Reading an antibody interface through its side chains

Our target is a homeodomain phBC6A51-type domain-containing protein from a Poribacteria bacterium, or possibly one domain of it: MRRLNTKNILTACEMSFAGKTDTEIATTLETSVSNVSRWRKNPIWIEFEQELITAHKESLLEAHRLATLED

Our starting antibody Fv: VH: QVQLQESGPGLVKPSETLSVTCTVSGGGSIGDPYPWGWIRQPPGKGLEWIGSIFFTDATNYNPSLKSRVTISVDTSKNQFSLKLSSVTAADTAVYYCARTGDPKKKSILKILLGGFAHWGQGTLVTVSS VL: DIQMTQSPSTLSASVGDSVTITCRASQSMFSEIAWYQQKPGKAPKLLIYKASSLQSGVPSRFSGSGSGTEFTLTISSLQPDDFATYYCQQNALHESTFGQGTKLEIK

This is the structural model for those sequences.
């Protein structure tokens, strides 16, 4: 199961990170809203989401640092 | 150390499907959680990434080739294969299979973004009448 | 779409020189840069990953640097074995792109 859905789980997680709703994700990936809800509990989703959050936070902190160096 | 070897037809006629297979050995498994890639190089030209697969079911393809490309896995033979349909002379190239290197830290993001550390020797496929 | 521009296309240098090869990459929030060496008739060899990390077994005269959209490979104290073609590569979440290559000619 996990291996058969890996691309969809990663894509859905990325879409959710970008602000898409479960309905929008399900429509795009041609699946059910309940299936997207199950994917959110998958360890691949949980780990990937945390990595996206961490990488985005680091990008925002670097942008703030550069802005504060301006006079 | 993981070892990779391509096998292919040598010659393919225009409009047909090009098929190349990569056999994984040396303690490596196609089920290992790395991107496994196909890269080609026309004679005298540069490298072109064709596509990658990981977890035996997650594929990414070069947008310029996506409509013609399928990458698949045969776990029982520890192999992954490239099919490229509707070939022309422009598809004449050396075809390489490759796997990414180990990240220092286990991370899906870093695995997906890794450089190709392990390569087969390549196999030439010529598209000619 | 990812775009990679590599320069120069050809570079001539003497043994003992230092050379620099440059890549301009598309800006992407989730991407990494790799550098490869390729000798005629051989598969590419990974030199540098994550822009600046040296791959195991690669001599320390190879170094990578850069951030954002500009990245460099530097080869200090050129050896005869360094005659080859060099490629940069940008790896993004759904796509990867190689630079056009730089042929390094050594006397």
């Amino acid at each position: 199961m996990r291996r058969l859905n890996t691309k969809n789980i990663l894509t859905a997680c990325e879409m959710s990170f970008a602000g898409k709703t479960d309905t929008e994700i399900a429509t795009t990936l041609e699946t059910s809203v309940s299936n997207v809800s199950r994917w959110r509990k998958n360890p691949i989703w949980i780990e990937f989401e945390q990595e996206l959050i961490t990488a985005h936070k680091e990008s925002l902190l670097e942008a703030h640092r550069l802005a504060t160096l301006e006079d | 150390q993981v070892q990779l070897q391509e096998s292919g037809p040598g010659l393919v006629k225009p409009s047909e499907t090009l098929s190349v297979t990569c056999t994984v050995s040396g303690g490596g498994s196609i089920g290992d959680p790395y991107p496994w890639g196909w890269i080609r190089q026309p004679p005298g030209k540069g490298l072109e990434w064709i596509g990658s697969i990981f977890f035996t079911d997650a594929t990414n393809y070069n947008p310029s080739l996506k409509s013609r490309v399928t990458i698949s896995v045969d776990t029982s033979k520890n192999q992954f294969s490239l099919k490229l349909s509707s070939v022309t002379a422009a598809d004449t190239a050396v075809y390489y299979c490759a796997r990414t290197g180990d990240p220092k830290k286990k991370s899906i993001l870093k695995i997906l973004l890794g450089g190709f550390a392990h390569w087969g020797q390549g196999t030439l496929v010529t598209v000619s009448s | 779409d990812i775009q990679m521009t590599q320069s120069p296309s050809t570079l001539s240098a003497s043994v003992g020189d230092s050379v620099t090869i440059t890549c301009r990459a598309s800006q992407s929030m989730f991407s990494e840069i790799a550098w490869y060496q390729q000798k005629p008739g051989k598969a590419p060899k990974l030199l540098i990953y994550k822009a600046s990390s040296l791959q195991s077994g690669v001599p320390s005269r190879f170094s990578g640097s850069g951030s954002g959209t500009e990245f460099t490979l530097t080869i200090s104290s050129l050896q005869p074995d360094d005659f080859a073609t060099y490629y940069c590569q940008q790896n993004a979440l759904h796509e990867s792109t190689f630079g056009q290559g730089t042929k390094l000619e050594i006397k």

The site is mostly helical, with exposed hydrophobic residues such as L10, I44, F48 and L52 alongside the acidic E14, E47 and E51. H: and L: mark the antibody's heavy and light chains, each numbered sequentially, and unprefixed residues belong to the target.

Every structure and binding outcome here is a computer prediction, not a measurement. Each mutant is built on the best design so far, which we call the template.

We begin with L:A92→S in CDR-L3, where alanine makes no steady target contact. Given this change, the mutant is expected to fall short of the template in binding. It has no reliable pose, and the contacts offer no explanation.

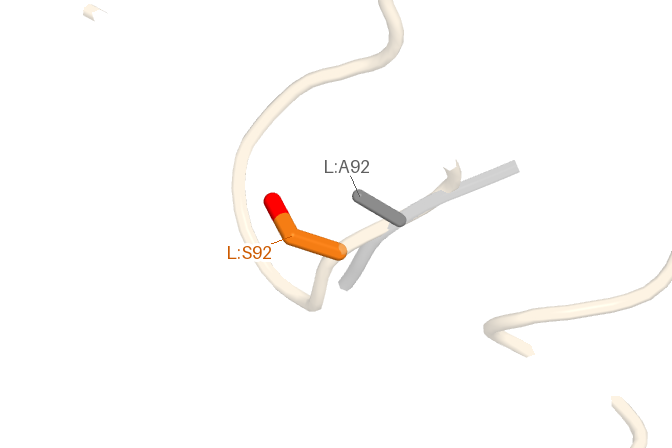
L:A92→S has no target residue near enough to draw; close-ups show old side chains in gray, new ones in orange and target residues in blue. The close-ups each come from a single predicted structure, whose polar contacts are dashed; only those that persist from model to model count as bonds in the text.

Next is H:L109→V in CDR-H3. Leucine lies against F48 and E51, and its backbone hydrogen-bonds to E51. Grafting in valine is predicted to loosen the template's grip. No convincing complex emerges, perhaps because the shorter side chain cannot reach F48.

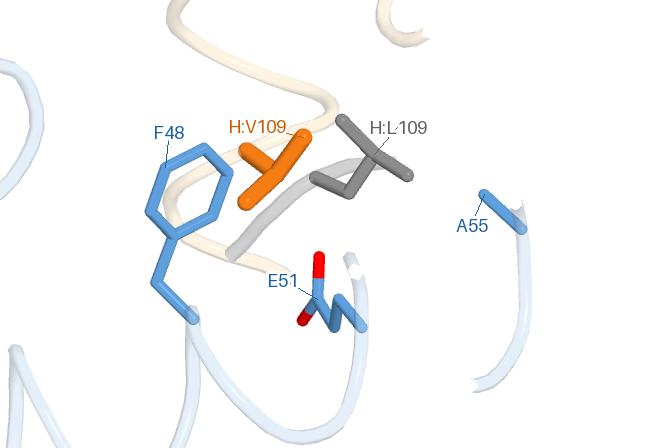
H:L109→V, with target F48, E51 and A55.

Next door, H:I108→V trims an isoleucine that touches I44, E47 and F48 and also makes a backbone hydrogen bond to E51. With the template as baseline, the change lowers predicted affinity. The pose becomes uncertain, suggesting that even one methyl group matters to the fit.

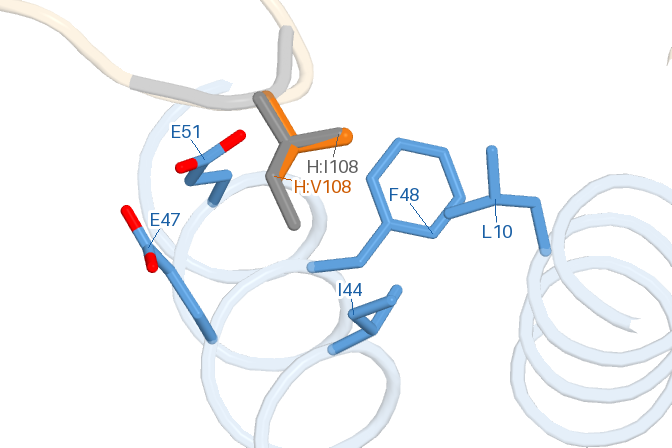
H:I108→V, with target L10, I44, E47, F48 and E51.

H:L109→T returns to the leucine on F48 and E51. With threonine, the mutant is expected to bind less well than the template. It finds no dependable pose; threonine probably shares valine's short reach, and adds a hydroxyl beside a hydrophobic surface.

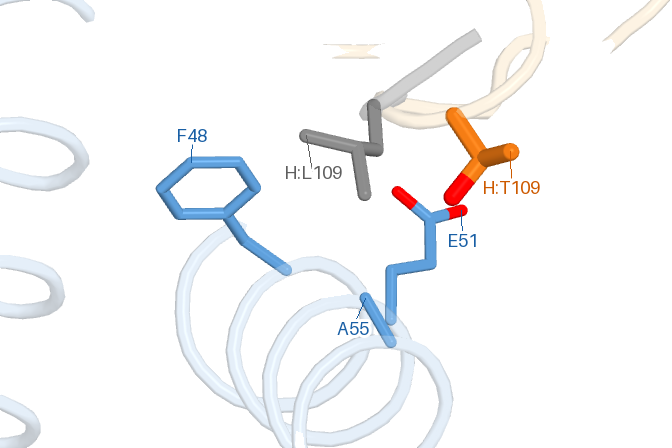
H:L109→T, with target F48, E51 and A55.

Now we pair H:G31→S in CDR-H1 with H:D57→Y in CDR-H2. Glycine only grazes R3, while aspartate rests on R3 and L4 and hydrogen-bonds to the backbone of L4 and T6. Together, the changes loosen the modelled grip, leaving no settled pose. Losing the carboxylate is a plausible cause, but we cannot separate the two effects.

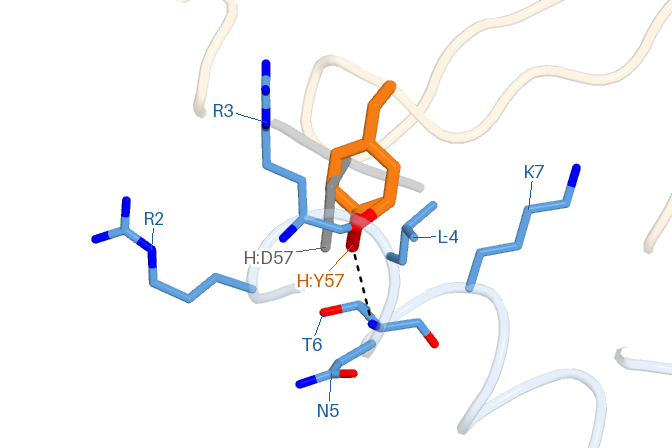
H:D57→Y, with target R2, R3, L4, N5, T6 and K7.

H:F55→W enlarges a CDR-H2 ring that sits against T6 and I44. Relative to the template, computed affinity falls. The mutant cannot be placed with confidence, possibly because tryptophan is too bulky here.

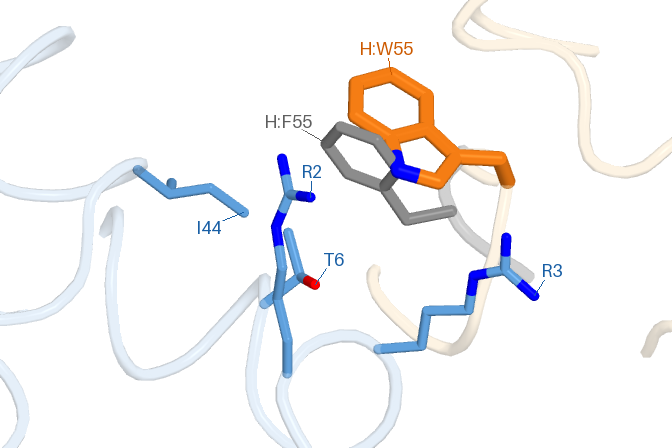
H:F55→W laid onto the template's pose, with target R2, R3, T6 and I44.

Staying in CDR-H2, we combine H:F54→L and H:T59→N. Phenylalanine touches T6 and L10, and threonine's backbone hydrogen-bonds to K7. This mutant is expected to roughly equal the template, which we keep. Neither new residue holds a steady contact, and L:L93 leaves F48, but H:I108 picks up L10, which may compensate.

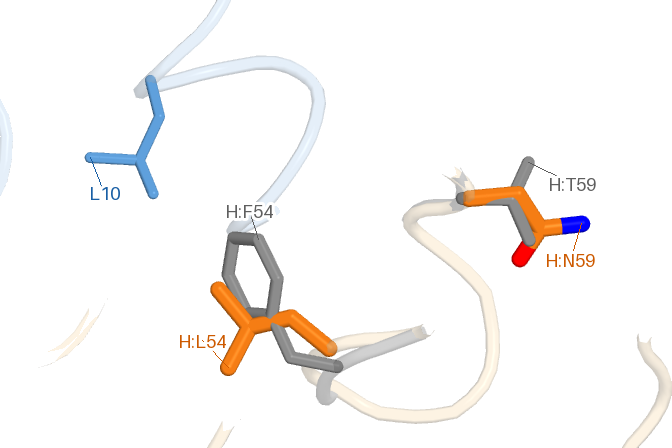
H:F54→L and H:T59→N, with target L10 and the template laid onto the mutant's pose.

The next pair is H:P35→S in CDR-H1 and L:L93→I in CDR-L3. Proline has no steady contact, while leucine meets E14 and F48. Grafting both onto the template improves its predicted grip, and we carry both forward. Serine makes no steady contact either, and isoleucine keeps leucine's partners. Elsewhere, H:I108 gains L10 and L:F30 gains H56, while H:F54 lets go of T6. The loops may be seated better, though neither change can take the credit alone.

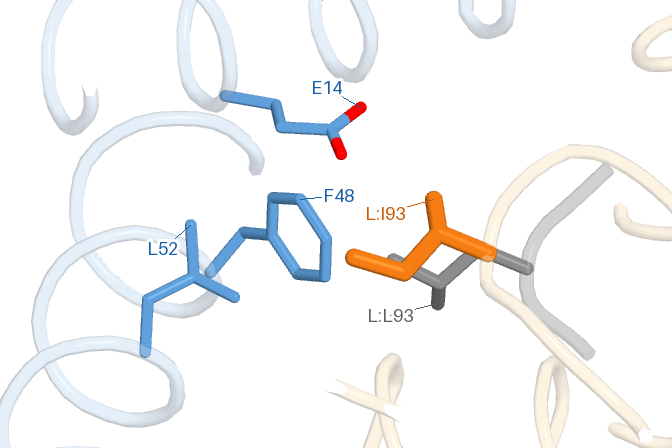
L:L93→I, with target E14, F48 and L52.

H:I108→R puts a charge where isoleucine now touches L10, I44, E47 and F48. Against the new baseline, predicted affinity drops sharply, and no reliable pose remains. Acidic residues are nearby, but this spot probably needs nonpolar packing more than a charge partner.

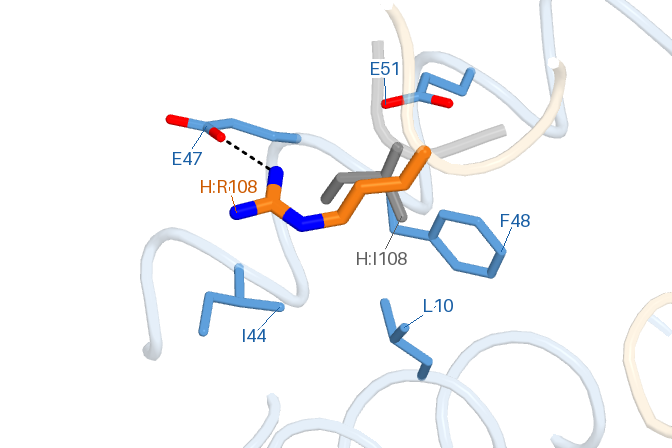
H:I108→R, with target L10, I44, E47, F48 and E51.

Now take L:F30→Y with the reversion L:I93→L. The CDR-L1 phenylalanine nestles among F17, L52, A55 and H56, and isoleucine touches E14 and F48. Given both changes, the mutant is expected to fall far short of the template. Its placement is uncertain. Burying tyrosine's hydroxyl could be costly, but the reversion may contribute too.

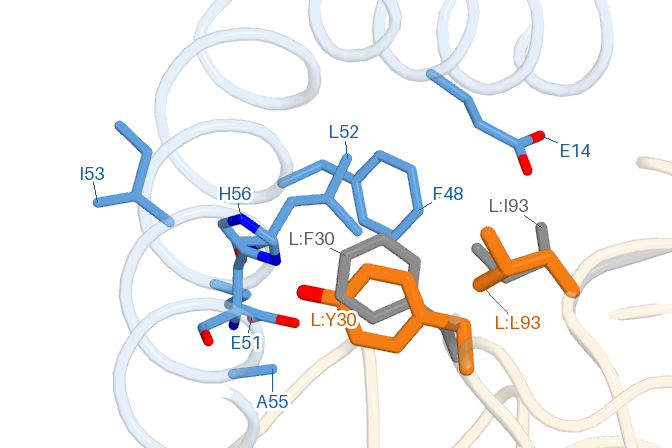
L:F30→Y and L:I93→L laid onto the template's pose, with target E14, F48, E51, L52, I53, A55 and H56.

H:L109→I swaps the leucine on F48 and E51 for its isomer. This greatly loosens the modelled grip, and no trustworthy pose is found. Isoleucine matches leucine in size but, like valine and threonine, branches right next to the backbone. That shared shape may explain all three results better than length does.

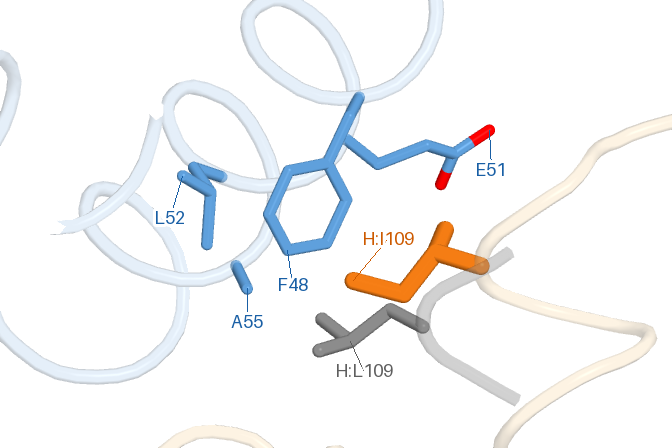
H:L109→I, with target F48, E51, L52 and A55.

H:D57→S changes the aspartate on its own; in this template it hydrogen-bonds to both the backbone and the side chain of T6. Predicted affinity falls far below baseline, with no clear pose. Serine's short, neutral hydroxyl probably cannot replace a carboxylate that accepts hydrogen bonds at the start of a helix.

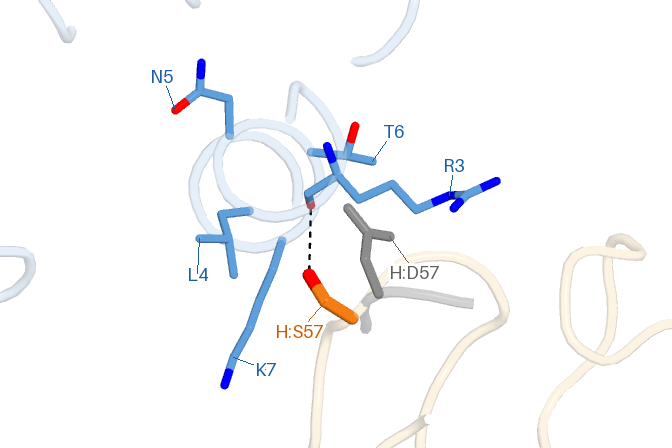
H:D57→S, with target R3, L4, N5, T6 and K7.

In CDR-L1, L:M29→I replaces a methionine lying against H56. This mutant is expected to bind far less well than the template. It has no convincing pose, perhaps because a branched side chain cannot follow the path of slender, flexible methionine.

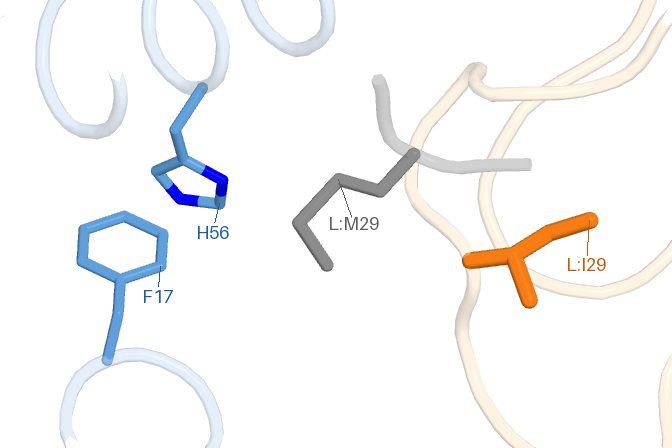
L:M29→I, with target F17 and H56.

H:I108→K revisits the isoleucine among L10, I44, E47 and F48. Grafting in lysine is predicted to weaken the grip severely. The pose is unresolved, as with arginine, and the likely reason is again a charge in a hydrophobic patch.

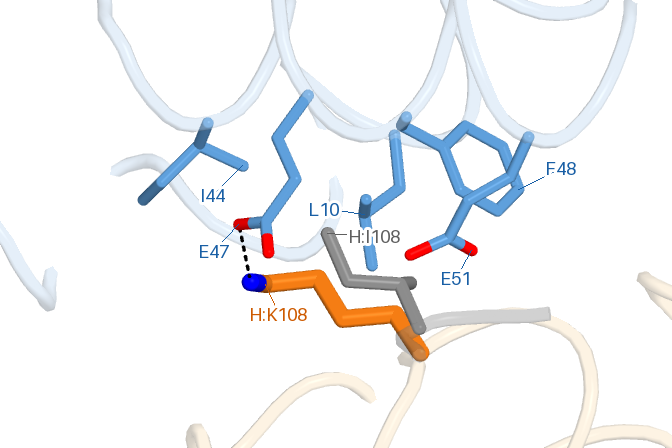
H:I108→K, with target L10, I44, E47, F48 and E51.

In CDR-H1, H:P33→R replaces a proline with no steady target contact. With the template as baseline, the change raises predicted affinity, so this mutant becomes the template. Arginine forms a salt bridge with E47, while L:H94 gains a hydrogen bond to K7 and L:F30 loses touch with H56. The benefit probably comes from adding a charge pair without giving up a packing side chain.

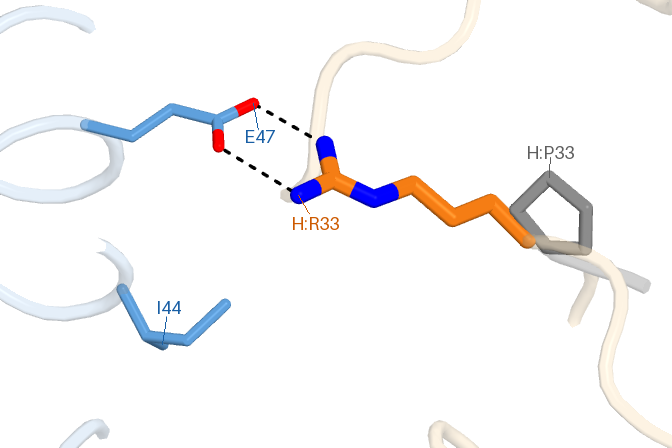
H:P33→R, with target I44 and E47.

H:F55→L returns to the ring on T6 and I44. Given leucine, the mutant is expected to surpass the template, and we carry the change forward. Leucine keeps T6 but gives up I44; H:D57 now also nestles against T6, and the bond from L:H94 to K7 disappears. Taken with tryptophan, this suggests that less bulk lets the loop settle more comfortably.

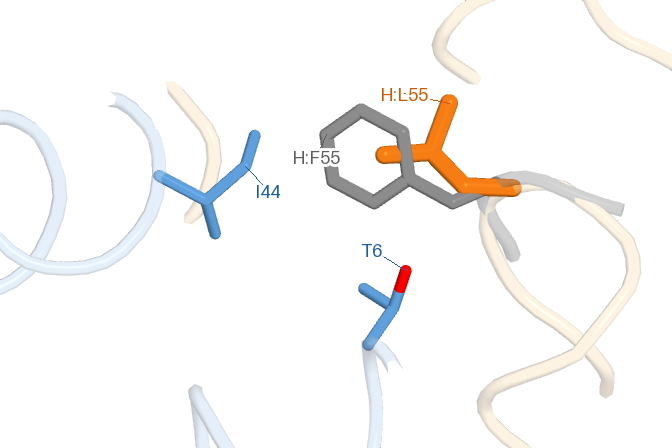
H:F55→L, with target T6 and I44.

In CDR-H3, H:L112→F enlarges a leucine resting on F48. Grafting it onto the template loosens the predicted grip. Yet phenylalanine keeps F48 and adds L10, and H:D57 picks up L4. These contacts do not explain the loss, though the ring may crowd its neighbors.

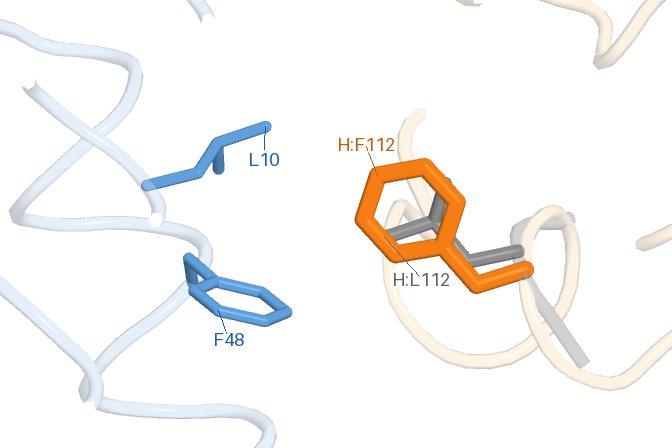
H:L112→F, with target L10 and F48.

H:R33→D reverses the charge of the arginine paired with E47. Measured against the template's prediction, computed affinity falls. Aspartate makes no steady contact, and CDR-H2 loses its hydrogen bonds to K7 through H:T59 and to the T6 backbone through H:D57. New bonds from H:S107 to E51 and L:H94 to K7 apparently cannot compensate. With proline, arginine and aspartate compared, E47 seems to favor a positive partner here.

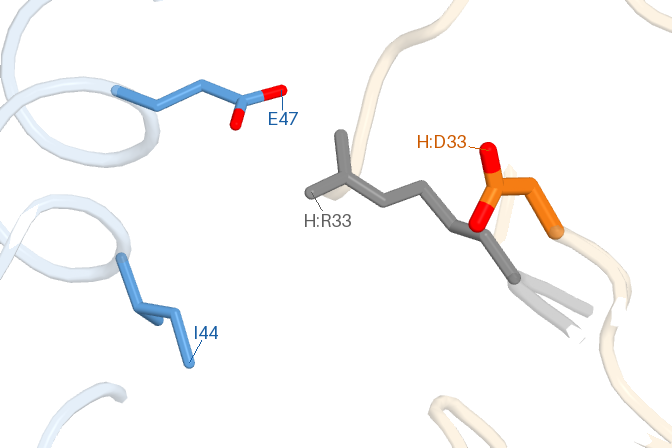
H:R33→D, with target I44 and E47.

The best design carries H:P33→R, H:P35→S, H:F55→L and L:L93→I. It is predicted to bind far better than the start, with a confidently modelled interface.

Its sequence: VH: QVQLQESGPGLVKPSETLSVTCTVSGGGSIGDRYSWGWIRQPPGKGLEWIGSIFLTDATNYNPSLKSRVTISVDTSKNQFSLKLSSVTAADTAVYYCARTGDPKKKSILKILLGGFAHWGQGTLVTVSS VL: DIQMTQSPSTLSASVGDSVTITCRASQSMFSEIAWYQQKPGKAPKLLIYKASSLQSGVPSRFSGSGSGTEFTLTISSLQPDDFATYYCQQNAIHESTFGQGTKLEIK

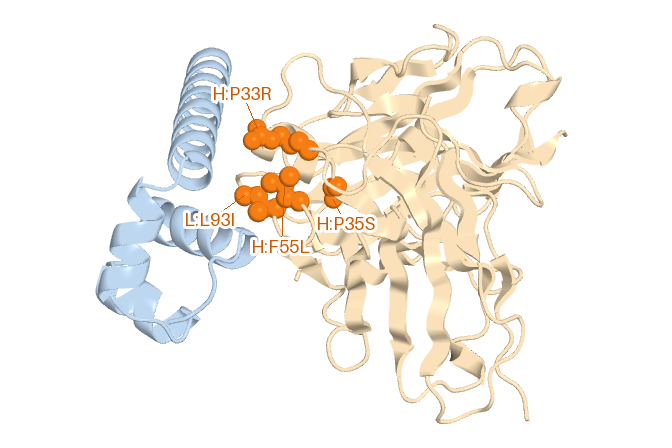
The final complex, with the target in pale blue, the binder in pale orange and side chains that differ from the start as orange spheres.

So what does this target want? The predictions favor closely fitted nonpolar side chains around F48: isoleucine at H:108 and leucine at H:109, both with backbone hydrogen bonds to E51, and leucine at H:112. The light chain extends that surface with methionine at L:29 against H56, phenylalanine at L:30 among F17, L52, A55 and H56, and isoleucine at L:93, although the last two were never changed alone.

Around this patch, the predictions favor aspartate at H:57 to hydrogen-bond with T6, a modestly sized leucine at H:55, and arginine at H:33 to pair with E47.

They disfavor shortening H:108 or making it positive, branching next to the backbone at H:109 or L:29, large rings at H:55 or H:112, serine at H:57 or L:92, and a negative charge at H:33. In these models, the shape of a side chain and the placement of its charge count for more than simply touching more of the target.